A helical protein surface that mixes exposed hydrocarbon with charged side chains poses a double problem: a binder must cover the greasy parts while leaving each nearby charge a partner or access to water. Such a site was the target here, on a DnaA C-terminal domain-containing protein from the Cyanobacteriota/Melainabacteria group. All structures and binding effects described are inferences from computation, not observations.

Target: MQYSGRWYDADPRVSLAVSCLEKASPLTQRRLARAIIKKAKAMDVNAKDHHIGFFRRWYDESRALSLAMEYFRVSPPLLQRAIAEYLIAKLVNK

The starting binder, a nanobody: QVQLVESGGGLVQAGGSLRLSCAASGNTFRVARVGWYRQTPGSQRELVATIFIEPGGEAGNTNYVDSVKGRFTISGDNAKNTVYLQMSSLKPEDTAVYYCNLVAVLIGSTEIYEYWGQGTQVTVSS

This is the structural model for those sequences.
């Protein structure tokens, strides 16, 4: 499994959703971060740690957002797609 | 209805260059992400490069997998609804079928649309 780029670019819908989230205000990002965690937890997804690598990622500036992205990353593919569609619906033209 | 037409593939010597094009016809997008993916037999399709497109944005956020950084450039021409992948310093391991992918929300809709091109073969000989 090769992830030499960003993990969320592997699935095009996830990629679009994350791109929209990155452009959102910090307040919106935190609100949606909580929603991501809630949705993932409702489906019994477990994320143990925020993942901070050697190079800082755009979402590591917020603990809530960093944790949400970890839940998002480890979610099963069908749940990732559902979360992505939810994010796009909330972020585009609303 | 959106149609994607890929072109520009072919046979090239190692160290050479190719420019792939992905032309979209149809509706206007509220947001879109275009990606180039590639696949070899027996492997899953992998991302090569991606570009995020918004209305009025001239240069969208781009990203590349490490193996192509510095050699490949993704760009868009919004006037032509076309995304390009300029491939330089090509290596035999770049040999694959290259697919254009579009995922978008159209103006006037809340639906998410996803389209794939038919694929274009790139073969890099040593």
């Amino acid at each position: 499994m090769q992830y030499s780029g960003r993990w969320y670019d592997a699935d095009p819908r996830v990629s679009l959703a994350v791109s929209c989230l990155e452009k959102a205000s910090p307040l919106t990002q935190r609100r949606l971060a909580r929603a991501i965690i809630k949705k993932a937890k409702a489906m019994d997804v477990n994320a143990k740690d925020h993942h901070i690598g050697f190079f800082r990622r755009w979402y590591d500036e917020s603990r809530a957002l960093s944790l949400a992205m970890e839940y998002f990353r480890v979610s099963p593919p069908l749940l990732q797609r559902a979360i992505a569609e939810y994010l796009i619906a909330k972020l585009v033209n609303k | 209805q959106v149609q994607l037409v890929e072109s520009g593939g072919g046979l090239v010597q190692a160290g050479g260059s190719l420019r792939l094009s992905c032309a979209a016809s149809g509706n206007t997008f509220r947001v879109a992400r275009v990606g180039w993916y590639r696949q070899t037999p027996g492997s899953q399709r992998e991302l090569v490069a991606t570009i995020f497109i918004e209305p009025g944005g001239e240069a969208g956020n781009t990203n590349y997998v490490d193996s192509v950084k510095g050699r490949f450039t993704i760009s868009g021409d919004n006037a032509k609804n076309t995304v390009y992948l300029q491939m330089s310093s090509l290596k035999p391991e770049d040999t694959a079928v290259y697919y254009c992918n579009l995922v978008a929300v159209l103006i006037g809709s809340t639906e998410i649309y996803e389209y794939w091109g038919q694929g274009t073969q790139v073969t890099v000989s040593s």

Residues are numbered sequentially along each chain, not by an antibody scheme. The site centred on the target's helical residues from Asp9 to Lys23 and from Glu85 to Val92, with loop residues such as Arg6 and Asn93 alongside. Each trial made substitutions in the incumbent, the best binder so far, and was compared with it.

The first trial put serine in place of Phe52, serine in place of Ala104 and valine in place of Thr110. Predicted binding was greatly impaired, and no reliable pose emerged. Phe52, in CDR2, had covered the target's Leu16, Ser19, Cys20 and Lys23. Losing that ring was a plausible cause, though three simultaneous changes left the blame uncertain.

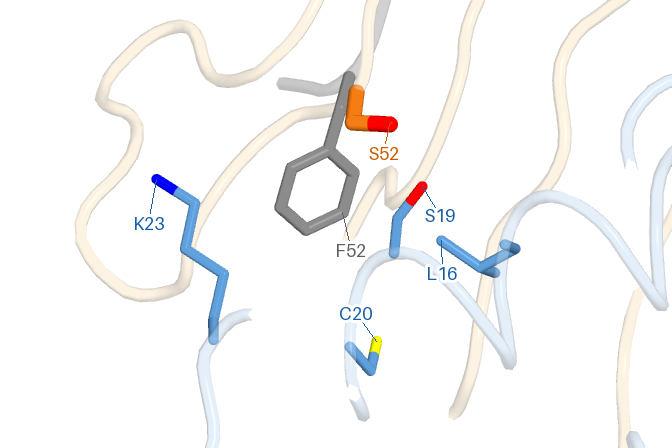
Serine in place of Phe52, overlaid on the earlier pose by the target's Leu16, Ser19, Cys20 and Lys23, with the old side chain gray, the new orange and target residues blue. These views use one predicted model apiece and draw its polar contacts as dashes; the description keeps to bonds found in a majority of the models.

Phenylalanine in place of Val31 came next, and modelled binding worsened sharply. This CDR1 valine had rested against the target's Leu16 and Val92. The variant could not be placed with confidence, suggesting that the space suited a small hydrophobic group but could not hold a ring.

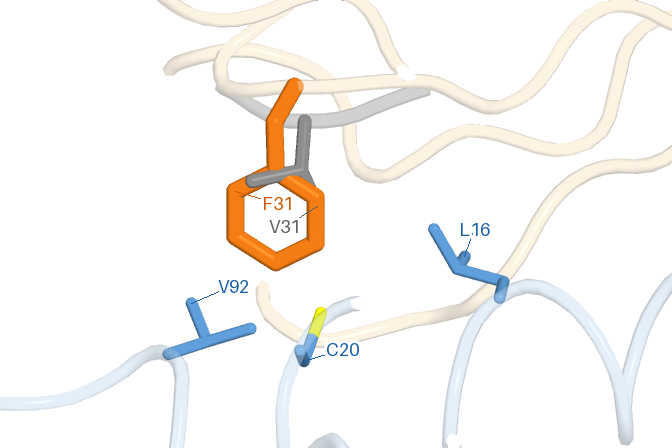
Phenylalanine in place of Val31, with the target's Leu16, Cys20 and Val92.

With lysine in place of Ala32, isoleucine in place of Val105 and methionine in place of Ile112, the predicted grip was far looser, without a dependable pose. Ala32 had grazed the target's Leu16, Val105 had met its Val92, and Ile112 its Arg13, Glu85 and Ile88. A charge near the leucine may have been costly, but either CDR3 change could also have spoiled the fit.

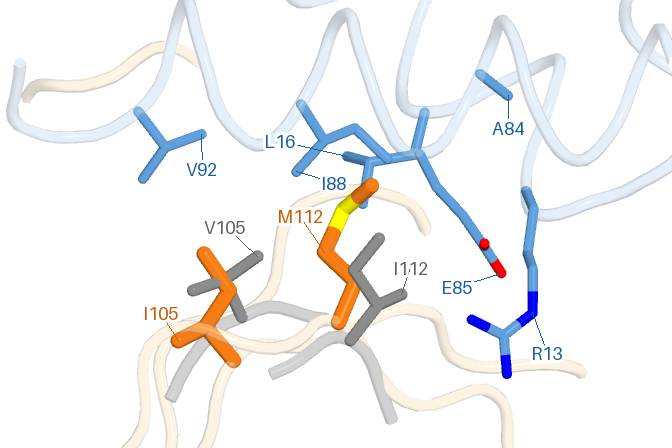
Methionine in place of Ile112 and isoleucine in place of Val105, overlaid on the earlier pose near the target's Arg13, Glu85, Ile88 and Val92.

Under glutamate in place of Val105, threonine in place of Ile112 and glutamine in place of Glu114, computed binding was impaired, and the pose was again uncertain. Two hydrophobic contacts had become polar, and the charge that paired with the target's Arg13 was gone. Their separate costs were unknown.

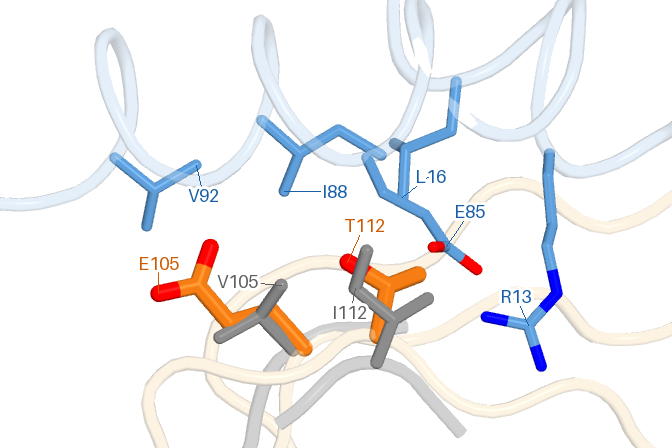
Threonine in place of Ile112 and glutamate in place of Val105, overlaid on the earlier pose near the target's Arg13, Ile88 and Val92.

The next trial combined serine in place of Gly57, asparagine in place of Glu58 and glycine in place of Glu111. Predicted binding improved, giving a new incumbent. None of these positions touched the target steadily, before or after, so the effect was probably indirect. The binder's Thr110 gained a backbone hydrogen bond to the target's Asn93. The binder's Arg33 gave up a hydrogen bond to the target's Ser19, but met Pro12 and escaped the like charge of Arg6.

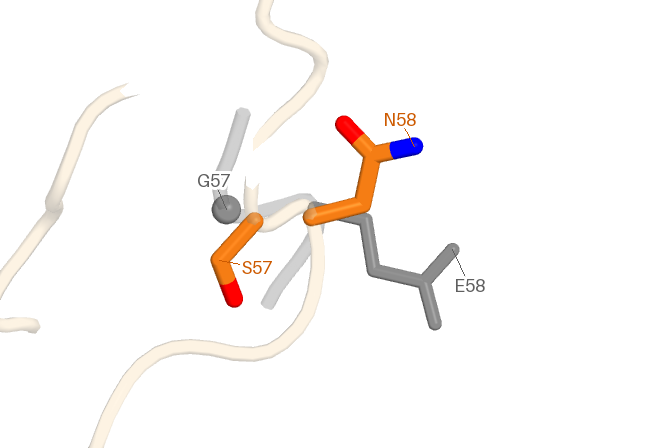
Serine in place of Gly57 and asparagine in place of Glu58, with no target residue near enough to draw.

A variant with threonine in place of Val31, tyrosine in place of Phe52, tyrosine in place of Asn101 and aspartate in place of Glu114 had a looser modelled grip. Positions 31 and 52 both lost the target's Cys20, and 31 also lost Leu16, suggesting that hydroxyl groups suited this patch poorly. The binder's Tyr101 kept its contact with the target's Pro12, whereas Asp114 did not. No single culprit was isolated.

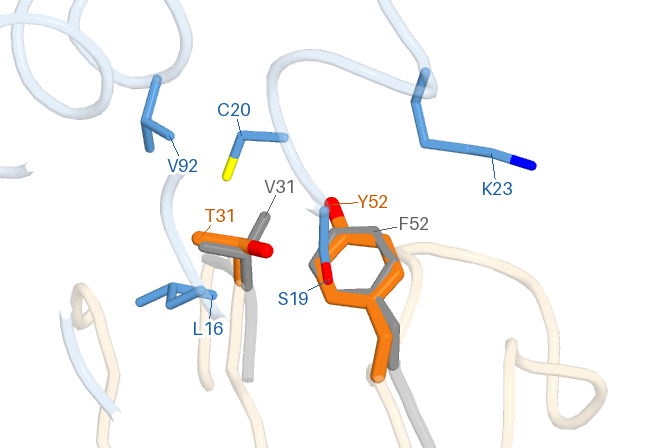
Tyrosine in place of Phe52 and threonine in place of Val31, with the target's Leu16, Ser19, Cys20, Lys23 and Val92.

With aspartate in place of Ala104 alone, predicted binding was severely impaired, and no trustworthy pose remained. The alanine had only brushed the target's Leu16. A carboxylate there may have been stripped of water without finding a partner, or may have disturbed CDR3.

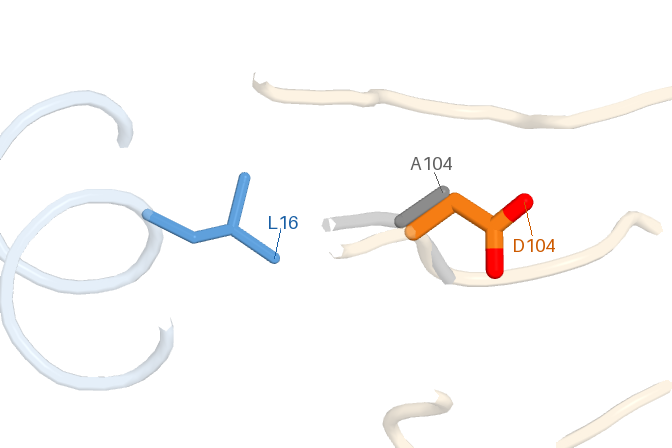
Aspartate in place of Ala104, beside the target's Leu16.

Serine in place of Tyr113 improved computed binding and was carried forward. The tyrosine had scarcely reached the target's Arg13, and serine made no steady contact. Removing the ring perhaps let neighbours settle: the binder's Ile112 reached the target's Leu16, while the binder's Arg30 and Tyr37 gained hydrogen bonds to the target's Asn93 and Asp9 backbone, respectively.

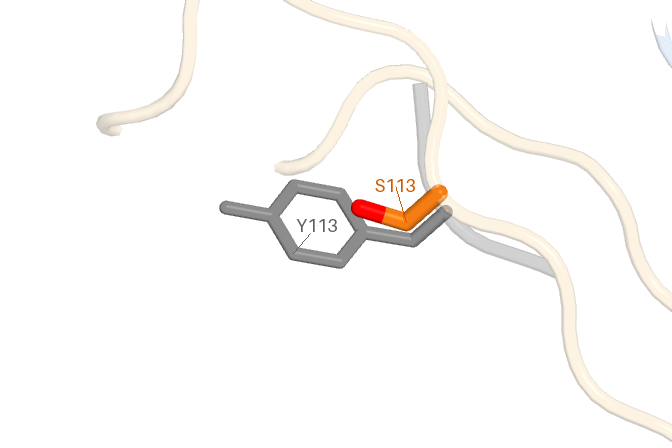
Serine in place of Tyr113, with no target residue close enough to show.

With lysine in place of Arg30, the predicted grip was about as tight as before, and the incumbent stayed. Both long, basic side chains lay against the target's Val92 and hydrogen-bonded to its Asn93, so arginine's guanidinium group seemed dispensable.

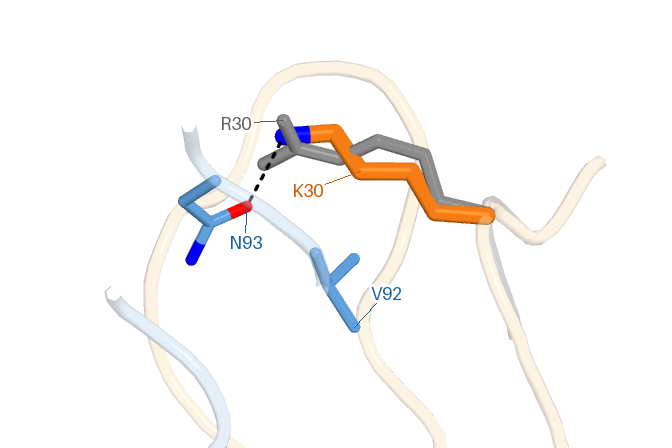
Lysine in place of Arg30, with the target's Val92 and Asn93.

Under aspartate in place of Glu114, now tried alone, modelled binding was impaired. The salt bridge to the target's Arg13 survived, but packing against its Pro12 disappeared. Glutamate's extra methylene apparently let one residue serve both a charge and a nonpolar ring.

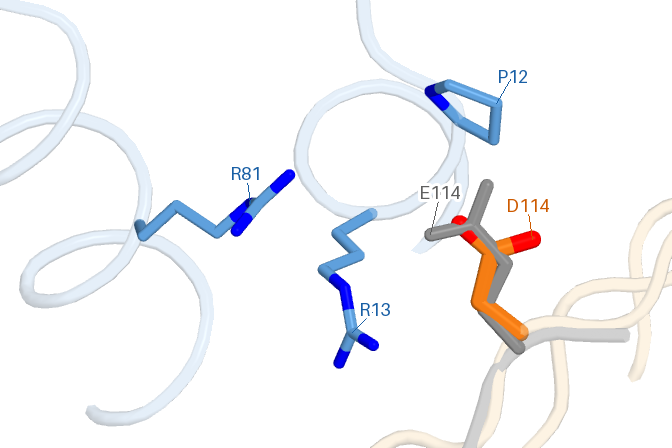
Aspartate in place of Glu114, with the target's Pro12, Arg13 and Arg81.

Arginine in place of Pro55 improved predicted binding, and this variant became the incumbent. Neither residue contacted the target steadily. The binder's Thr110 gained packing against the target's Asn93, and the binder's Tyr37 lost its hydrogen bond, but these shifts did not explain the gain.

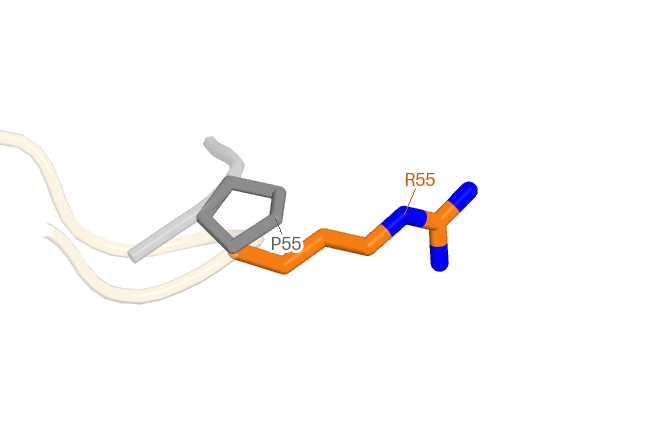
Arginine in place of Pro55, with no target residue within drawing range.

Lysine in place of Glu54, serine in place of Val105 and leucine in place of Ile112 left the computed grip essentially unchanged, and were not kept. Position 54 lost its faint contact with the target's Lys23. The serine traded packing on the target's Ile88 and Val92 for a hydrogen bond to Asn93, and the leucine traded Leu16 for a backbone hydrogen bond to Glu85. Gains and losses may have cancelled.

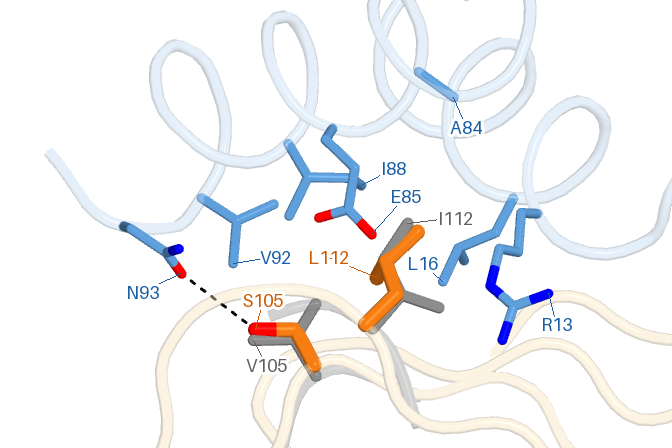
Leucine in place of Ile112 and serine in place of Val105, with the target's Leu16, Glu85, Ile88, Val92 and Asn93.

Predicted binding under glutamine in place of Glu54 was preserved, and the incumbent stood. Either residue only skimmed the target's Lys23. The salt bridge seen there in the starting design had already lapsed, which probably made the charge expendable.

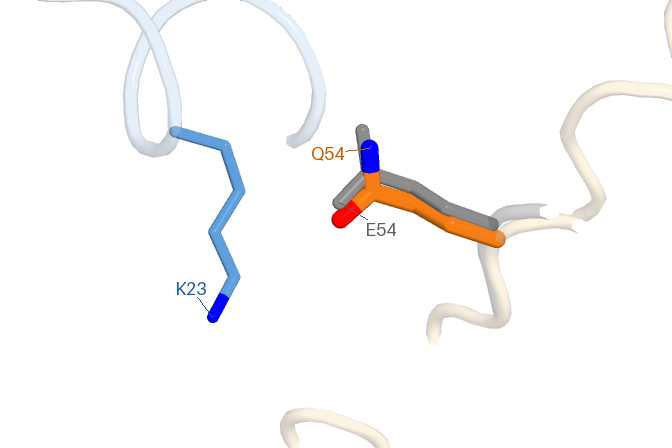
Glutamine in place of Glu54, beside the target's Lys23.

With tryptophan in place of Val105, modelled binding worsened. The indole kept the target's Ile88 and Val92 and added Ala89, but the binder's Thr110 lost the target's Asn93, and the binder's Ile112 lost Leu16. Extra bulk seemed to buy one contact by displacing the rest of the loop.

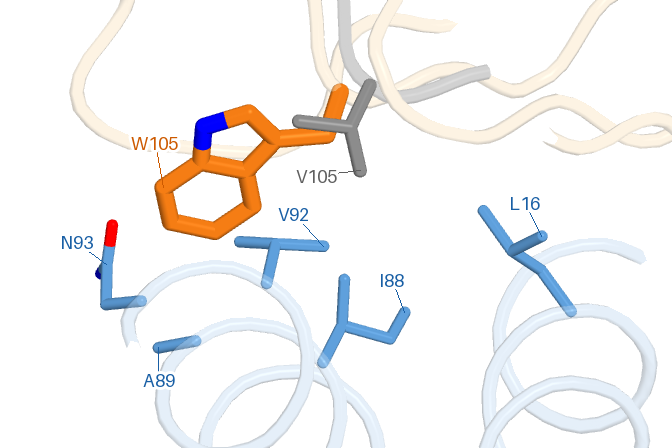
Tryptophan in place of Val105, with the target's Leu16, Ile88, Ala89, Val92 and Asn93.

A variant with lysine in place of Arg30, valine in place of Ala32, glutamine in place of Glu54 and valine in place of Ala104 had a tighter predicted grip and became the incumbent. The lysine kept arginine's contacts, and the glutamine packed against the target's Lys23, which the binder's Phe52 released. Since those two substitutions had each been neutral alone, the valines may have helped, although both still only grazed the target's Leu16 and neither was tested separately.

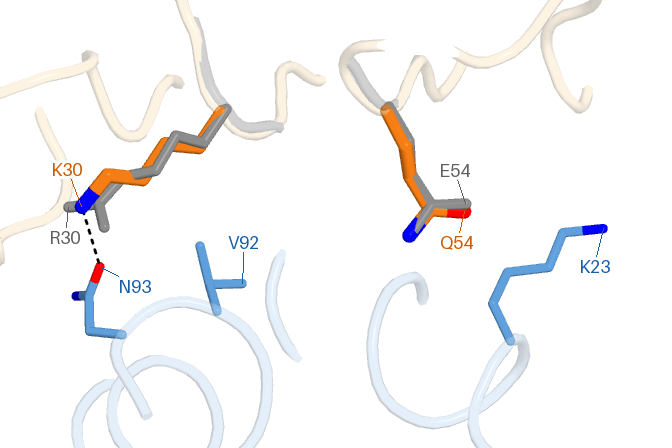
Lysine in place of Arg30 and glutamine in place of Glu54, with the target's Lys23, Val92 and Asn93.

Under threonine in place of Phe52, computed binding was greatly impaired. The smaller side chain kept the target's Ser19 but abandoned Leu16 and Cys20. This single substitution supported the earlier suspicion that the ring supplied essential hydrophobic cover.

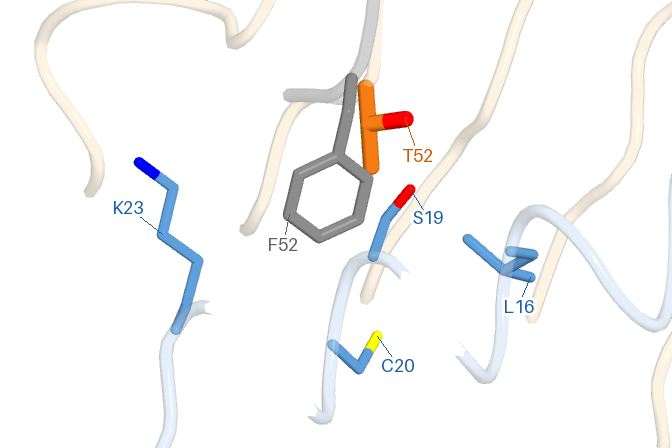
Threonine in place of Phe52, with the target's Leu16, Ser19, Cys20 and Lys23.

Another trial put aspartate in place of Lys30, serine in place of Gly111, tryptophan in place of Ile112 and arginine in place of Ser113. Predicted binding worsened. The short aspartate lost the hydrogen bond to the target's Asn93 and most contact with Val92. The tryptophan reached the target's Arg81 and Ala84 but lost Leu16 and a backbone hydrogen bond to Arg13. Positions 111 and 113 made little or no contact, and no change was tested separately.

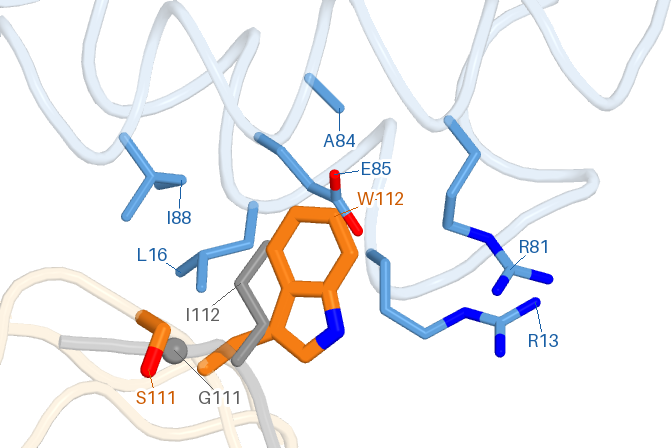
Tryptophan in place of Ile112 and serine in place of Gly111, with the target's Arg13, Leu16, Arg81, Ala84, Glu85 and Ile88.

The best design overall carried Lys30, Val32, Gln54, Arg55, Ser57, Asn58, Val104, Gly111 and Ser113. It was predicted to bind far better than the starting nanobody, with a confidently modelled interface.

Final design: QVQLVESGGGLVQAGGSLRLSCAASGNTFKVVRVGWYRQTPGSQRELVATIFIQRGSNAGNTNYVDSVKGRFTISGDNAKNTVYLQMSSLKPEDTAVYYCNLVVVLIGSTGISEYWGQGTQVTVSS

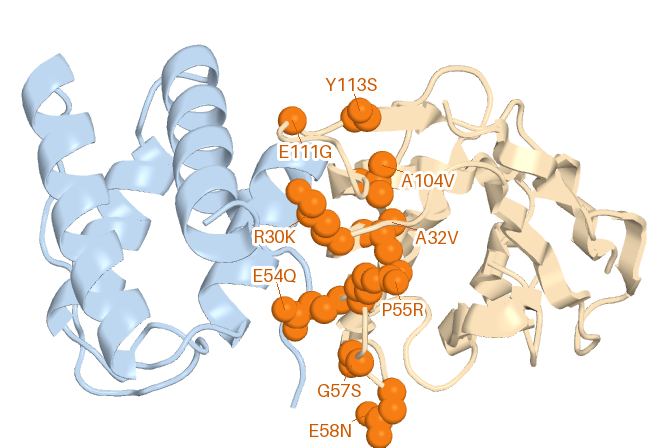
The final complex, with the target pale blue, the binder pale orange and side chains that differ from the start as orange spheres.

The predictions favoured close hydrophobic cover of the target's Leu16, Cys20, Ile88 and Val92. The binder supplied it through an aromatic ring at 52 and compact aliphatic side chains at 31, 103, 105 and 112, although 105 tolerated serine in one combination. Around this core, they favoured glutamate at 114, spanning the target's Pro12 and Arg13, and a long basic residue at 30, reaching its Val92 and Asn93. The binder's Arg33, never varied, paired with the target's Asp9.

The models disfavoured small polar residues at 52, bulky rings at 31 and 105, a carboxylate at 104 and a shortened acid at 114. They also rewarded changes at positions with little or no target contact, such as 55 and 113, so the loops supporting the interface deserved attention too.